An isoleucine on one helix of the acyl-CoA-binding protein from a Myxococcales bacterium offers a branched, oily side chain for a binder to close around. This protein is the target, and the binder is a nanobody of 119 residues. Every structure and outcome below comes from prediction, and none has been checked by experiment.

Target sequence: MSREEFDQARSRLDASKRSVDVTTQLELYGLYKQATEGDVQGSRPGALNIKARAKWDAWATRKGMSASEAQQAYVDLANQILEG

Starting nanobody: QVQLVESGGGLVQPGGSLRLSCAASGFTLSDYDNYWVRQAPGKGPEWLSHMSRYDGTTKYTDSVKGRFTISRDNAKNTLYLQMNSLKPDDTAVYYCVALKYSGPLEMYWGQGTQVTVSS

Residues are numbered sequentially along each chain, without an antibody numbering scheme. The isoleucine is the target's I50, and the binder's framework gathers around it with Q39, P45, Y95 and W109. The binder's W47 and Y35 rest on the target's V22. CDR2 lies along a target loop that includes K17, R18 and S19, while CDR3 crosses a helical surface bearing Q25, L28, Y29, K51, K55 and Y74. Each mutant is built on the running best, initially this starting design, and compared with it.

In terms of predicted binding, H50Y is a step backward from the running best. The binder's H50, in CDR2, only grazes the target's S19 and V20, yet with tyrosine there the complex cannot be placed with confidence. The longer ring may not fit beside the loop, although the sparse original contacts do not establish this.

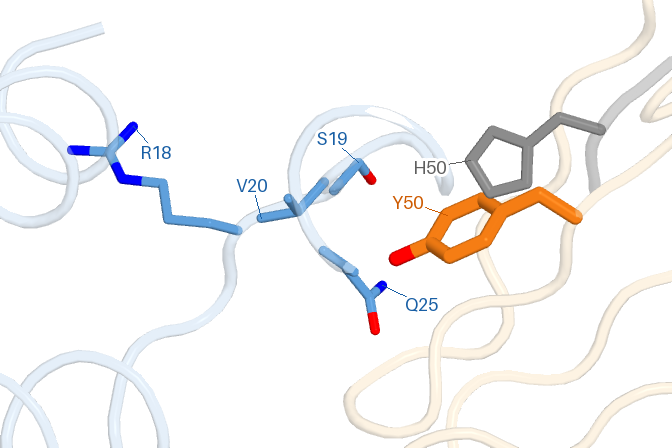
The H50Y edit beside the target's R18, S19, V20 and Q25, with the old side chain in gray, the new one in orange and target residues in blue. Each close-up shows one of several predicted models, with close polar atoms joined by dashes; only those that persist from model to model count as bonds in the text.

The D33E, K100R form of the binder is predicted to grip the target less tightly. In the running best, D33 of CDR1 hydrogen-bonds to the target's Q25, which K100 of CDR3 just brushes. Both edits preserve charge while enlarging the side chain, so crowding around Q25 is conceivable. The mutant yields no reliable pose, however, and neither edit can be singled out.

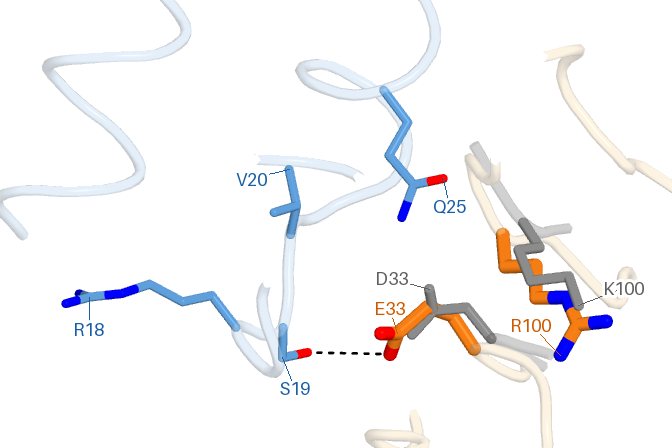
The D33E and K100R edits with the target's R18, S19, V20 and Q25.

The CDR2 edit S52H is expected to leave binding about as it is. Serine hydrogen-bonds to the target's S19, whereas histidine lies against K17, R18 and S19 and bonds to the R18 backbone. Elsewhere, the binder's P104 settles on the target's Y32, but Y35 loses its bond to the target's V22 backbone and Y54 leaves R18. Gains and losses appear to cancel, and the serine stays.

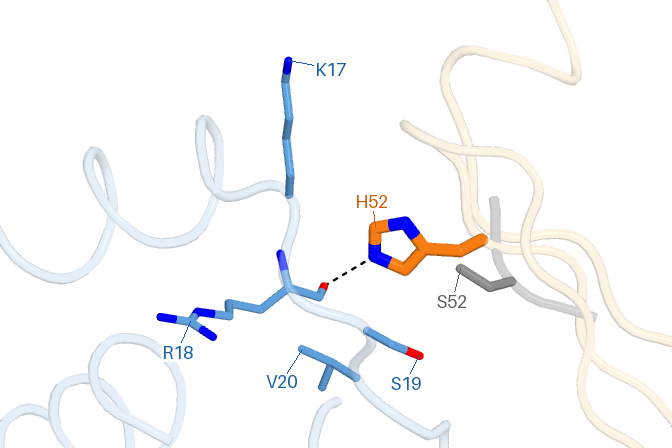
The S52H edit with the target's K17, R18, S19 and V20.

The D33H, K100N mutant, set against the running best, is a weaker predicted binder. It removes both charges from the binder positions near the target's Q25 and puts a ring in place of the hydrogen-bonding aspartate. With no trustworthy model of the complex, the cause could lie with either edit or with both.

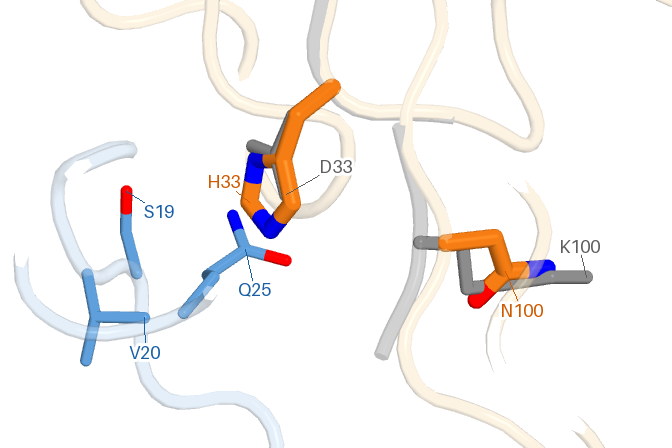
The D33H and K100N edits, laid onto the earlier design's pose, with the target's S19, V20 and Q25.

For computed binding, the pair P104Y and L105V is a setback. Within CDR3, P104 only skims the target's R10, while L105 rests against Y29 and K55. The edits exchange a backbone-constraining proline for a large aromatic residue and shorten its neighbor. The resulting pose is too uncertain to show which change matters.

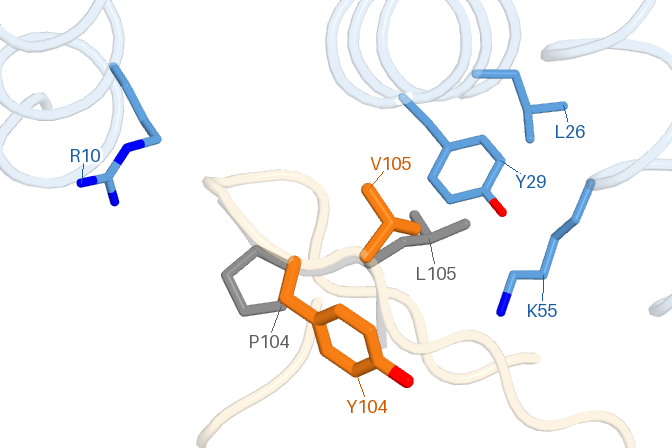
The P104Y and L105V edits with the target's R10, L26, Y29 and K55.

The S52N form is modelled to hold the target about as tightly as the running best. Asparagine gives up the serine's hydrogen bond and keeps only a slight touch on the target's S19. The binder's D33 now bonds to S19 instead, and Y101 packs against the target's Q25. These replacements may explain why nothing is lost overall, and the edit is not carried forward.

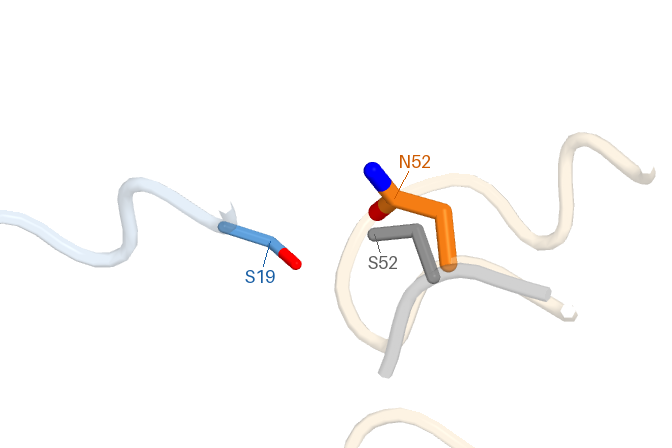
The S52N edit with the target's S19.

The CDR3 edit L105V, made alone, weakens predicted binding. Leucine reaches the target's Y29 ring and K55, whose long carbon chain also makes a useful packing surface. Valine is shorter and branches closer to the backbone, so it probably cannot fill the same space, and no dependable pose emerges. This edit is thus harmful even without P104Y.

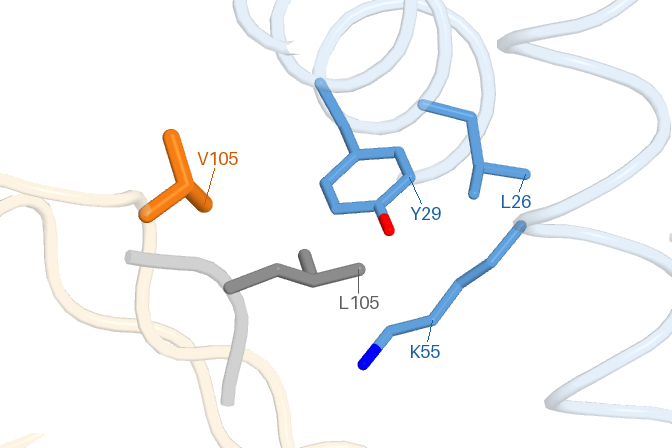
The L105V edit with the target's L26, Y29 and K55.

The Y101G mutant is a stronger predicted binder than the running best, and takes its place. The CDR3 tyrosine looks valuable: it packs against the target's L28 and Y29, hydrogen-bonds to Y74, and uses its backbone to bond to Q25. Glycine merely brushes D14 and Q25. However, the binder's neighboring S102 now packs on the target's L13 and bonds to Y74 through its own backbone. The binder's Y54 also reaches the target's S16, though Y35 loses its bond to the V22 backbone. Removing the ring plausibly lets CDR3 seat itself better, showing that a residue with extensive contacts can still hinder its neighbors.

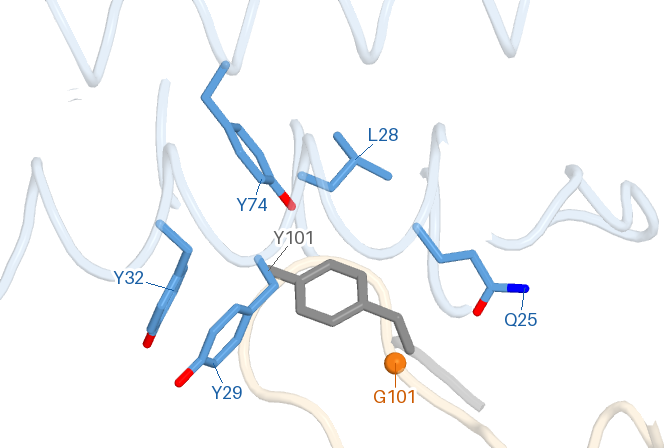
The Y101G edit with the target's Q25, L28, Y29, Y32 and Y74.

In terms of predicted binding, L99I is neither a gain nor a loss. At this CDR3 position, isoleucine packs against the target's Q25 just as leucine does. The two have the same size and oily character, and the site seems indifferent to where the chain branches. Leucine is retained.

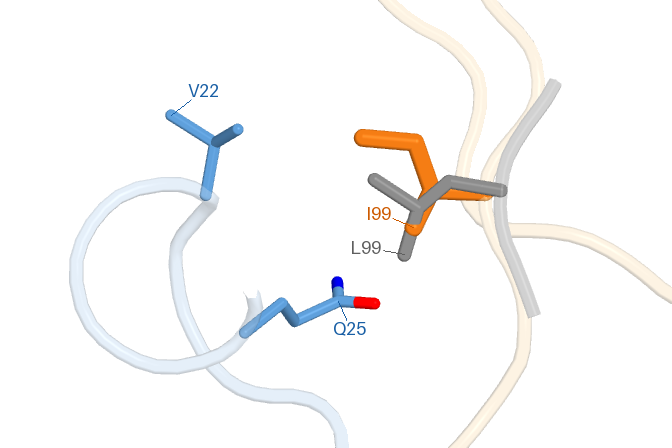
The L99I edit with the target's V22 and Q25.

The G101D form is expected to grip the target less tightly. Aspartate makes only glancing contact with the target's R10, Q25 and L28, forming no salt bridge with the arginine. Meanwhile, the binder's S102 comes off the target's L13, and Y54 loses its packing and hydrogen bond at S16. Since glycine outperforms both tyrosine and aspartate, position 101 probably benefits from free space or backbone flexibility.

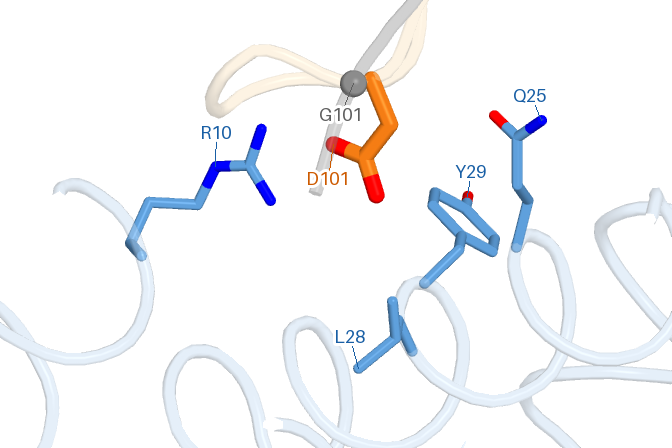
The G101D edit with the target's R10, Q25, L28 and Y29.

The CDR3 edit M107F weakens binding in the prediction. Methionine lies against the target's K55, and its backbone hydrogen-bonds to K51. Phenylalanine is also hydrophobic, but its rigid ring may adapt less well to this surface. That remains an inference, because the mutant cannot be positioned reliably.

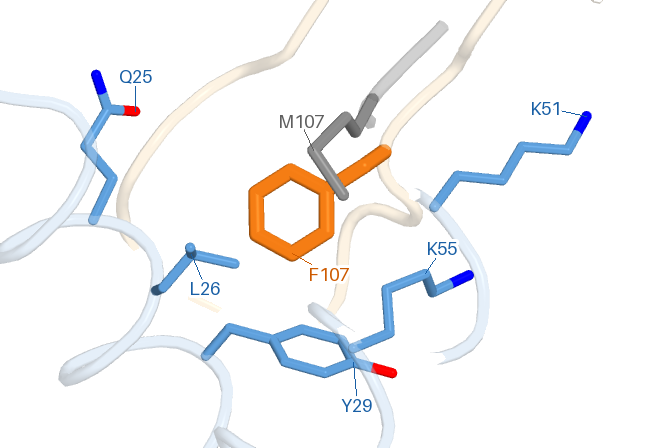
The M107F edit with the target's Q25, L26, Y29, K51 and K55.

The G103E, P104R mutant is a weaker computed binder than the running best. In CDR3, G103 lightly touches the target's L28, Y29, Y32 and Y74, and P104 by now packs on R10 and Y32. The new glutamate forms a salt bridge with R10 and packs on Y32, but also comes close to the like-charged D14. The new arginine only grazes Y29 and K55. The binder's S102 loses its hold on the target's L13 and Y74, and Y54 leaves S16. A salt bridge apparently cannot repay this disruption, though the cost cannot be divided between the edits.

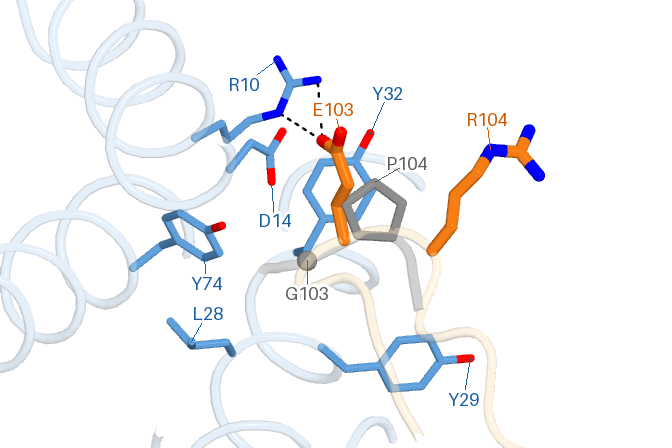
The G103E and P104R edits with the target's R10, D14, L28, Y29, Y32 and Y74.

For predicted binding, S52R is an improvement, and it joins Y101G in the running best. At this stage the CDR2 serine hardly reaches the target's S19, whereas the longer arginine packs against it. The binder's Y35 regains its bond to the target's V22 backbone, while Y54 loses contacts with S16 and R18. Arginine makes no salt bridge, so reach may matter more than charge. Histidine also packs here without benefit, albeit in an earlier background, so the contacts explain the gain only in part.

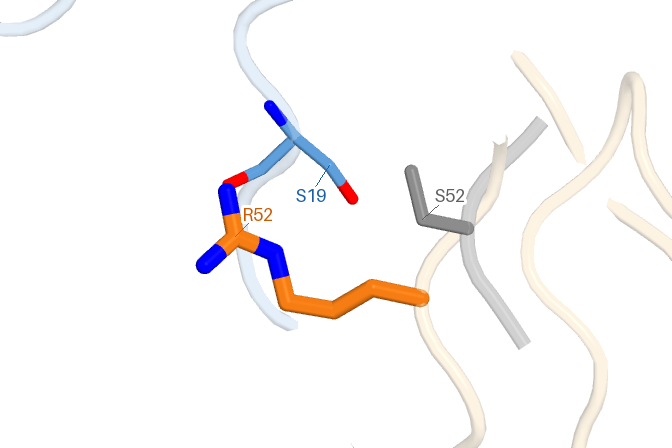
The S52R edit with the target's S19.

The D33N, Y54H form is predicted to hold the target less tightly. The binder's D33 now hydrogen-bonds to both S19 and Q25 of the target, and asparagine keeps only the Q25 bond. Histidine at CDR2 position 54 packs on K17 as tyrosine does. The binder's Y35 switches its bond from the target's V22 to Q25, P104 leaves R10, and M107 replaces L105 against K55. Losing the S19 bond could contribute, but neither edit is tested alone.

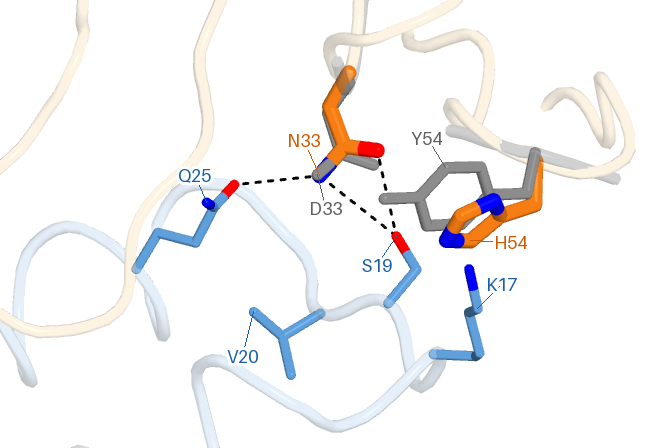
The D33N and Y54H edits with the target's K17, S19, V20 and Q25.

The CDR3 edit L99T is computed to weaken binding. Threonine trades leucine's packing on the target's Q25 for a hydrogen bond to it. The binder's G101 loses the backbone bond it has by now made to Q25, and L105 leaves the target's K55. New contacts from Y35 to the target's V20 backbone and from M107 to L26 do not compensate. With isoleucine tolerated, position 99 seems to need nonpolar bulk more than a polar partner for the glutamine.

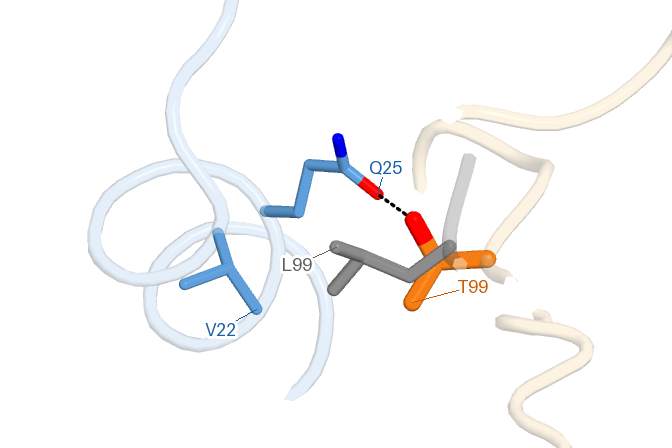
The L99T edit with the target's V22 and Q25.

The M107F mutant, now built on the design carrying S52R, is a weaker predicted binder than the running best. This time the pose is interpretable. Phenylalanine keeps methionine's packing and backbone bond at the target's K51 and adds contact with K55. However, the binder's L105 comes off K55, and G101 loses its bond to the target's Q25. The ring may win its own contact by displacing the rest of CDR3.

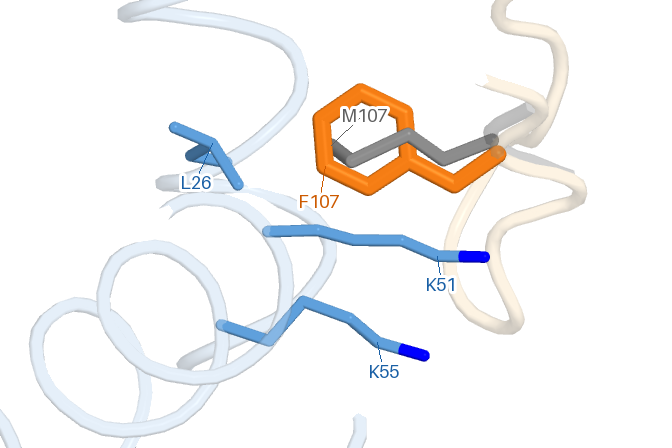
The M107F edit with the target's L26, K51 and K55.

In terms of predicted binding, the pair D33E and Y54E is a large advance, and both edits enter the running best. The binder's E33 gives up the aspartate's bond to the target's Q25, but bonds to and packs on S19 and reaches the V20 backbone. Where Y54 packs on the target's K17, E54 lies along R18 and S19, with hydrogen bonds from its backbone to S19 and from its side chain to the S19 backbone. The binder's R53 now engages the target's S16 backbone and K17, and H50 packs on D21, although L105 leaves K55.

Acidic side chains should suit a loop carrying lysine and arginine, but the modelled links are hydrogen bonds and packing rather than salt bridges. Neither edit can take sole credit. D33E also appears in the weaker mutant with K100R, a reminder that an edit must be judged in its context.

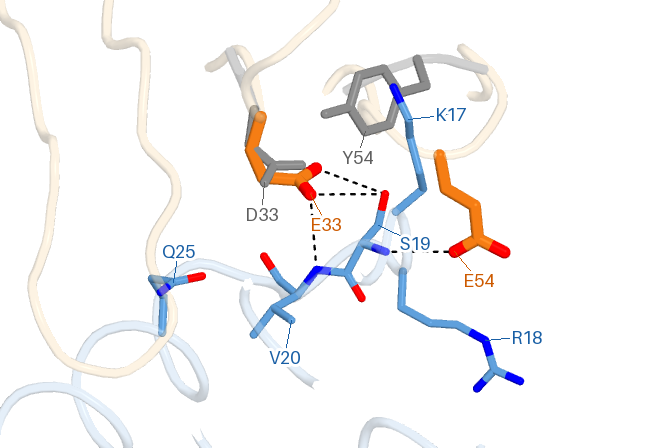
The D33E and Y54E edits with the target's K17, R18, S19, V20 and Q25.

The E54T form is predicted to grip the target far less tightly. Threonine still packs along the target's K17, R18 and S19, but the hydrogen bonds to S19 disappear. The binder's E33 also loses the target's V20 backbone, H50 leaves D21, and the distant Q39 no longer packs on I50. This single edit shows that position 54 matters greatly in this design, probably because glutamate's reach and hydrogen bonding hold the surrounding contacts in place.

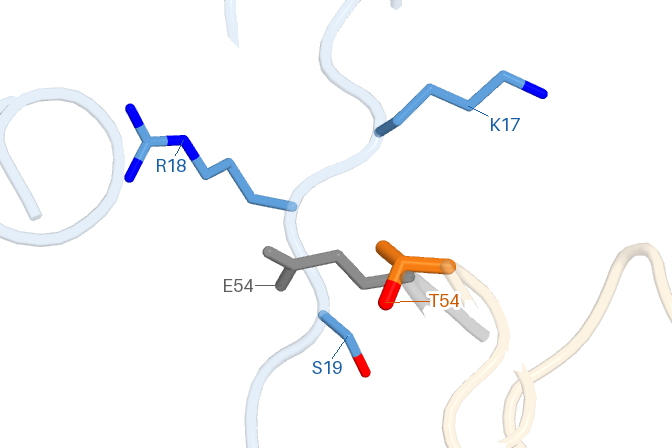
The E54T edit with the target's K17, R18 and S19.

The best design overall carries D33E, S52R, Y54E and Y101G. It is predicted to bind far better than the starting nanobody, with a confidently modelled interface.

Final nanobody: QVQLVESGGGLVQPGGSLRLSCAASGFTLSDYENYWVRQAPGKGPEWLSHMRREDGTTKYTDSVKGRFTISRDNAKNTLYLQMNSLKPDDTAVYYCVALKGSGPLEMYWGQGTQVTVSS

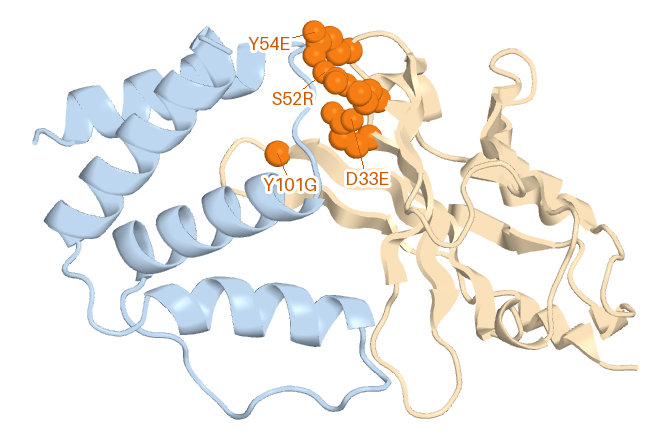
The whole final complex, with the target in pale blue, the binder in pale orange and the side chains that differ from the start as orange spheres.

The predictions favor a binder that hydrogen-bonds closely to the target's loop from S16 to V20, particularly at S19 and along the backbone. Glutamates at binder positions 33 and 54 serve this purpose together, supported by R52 and R53, with H50 against the target's D21. The binder's Y35 and W47 cover the target's V22, and Q39, P45, Y95 and W109 enclose I50, although these residues are never varied.

Along the helices, the predictions favor leucine or isoleucine at binder position 99 against the target's Q25, and glycine at 101, which seems to let S102 reach L13, D14 and Y74. They also favor keeping P104 against the target's R10 and Y32, the full length of L105 against Y29, and a flexible M107 against K51. They disfavor aromatic replacements at binder positions 50 and 107, tyrosine or aspartate at 101, threonine at 54 or 99, valine at 105, and the charged pair at 103 and 104. On this target, a new contact appears worthwhile only when the interface around it fits at least as well as before.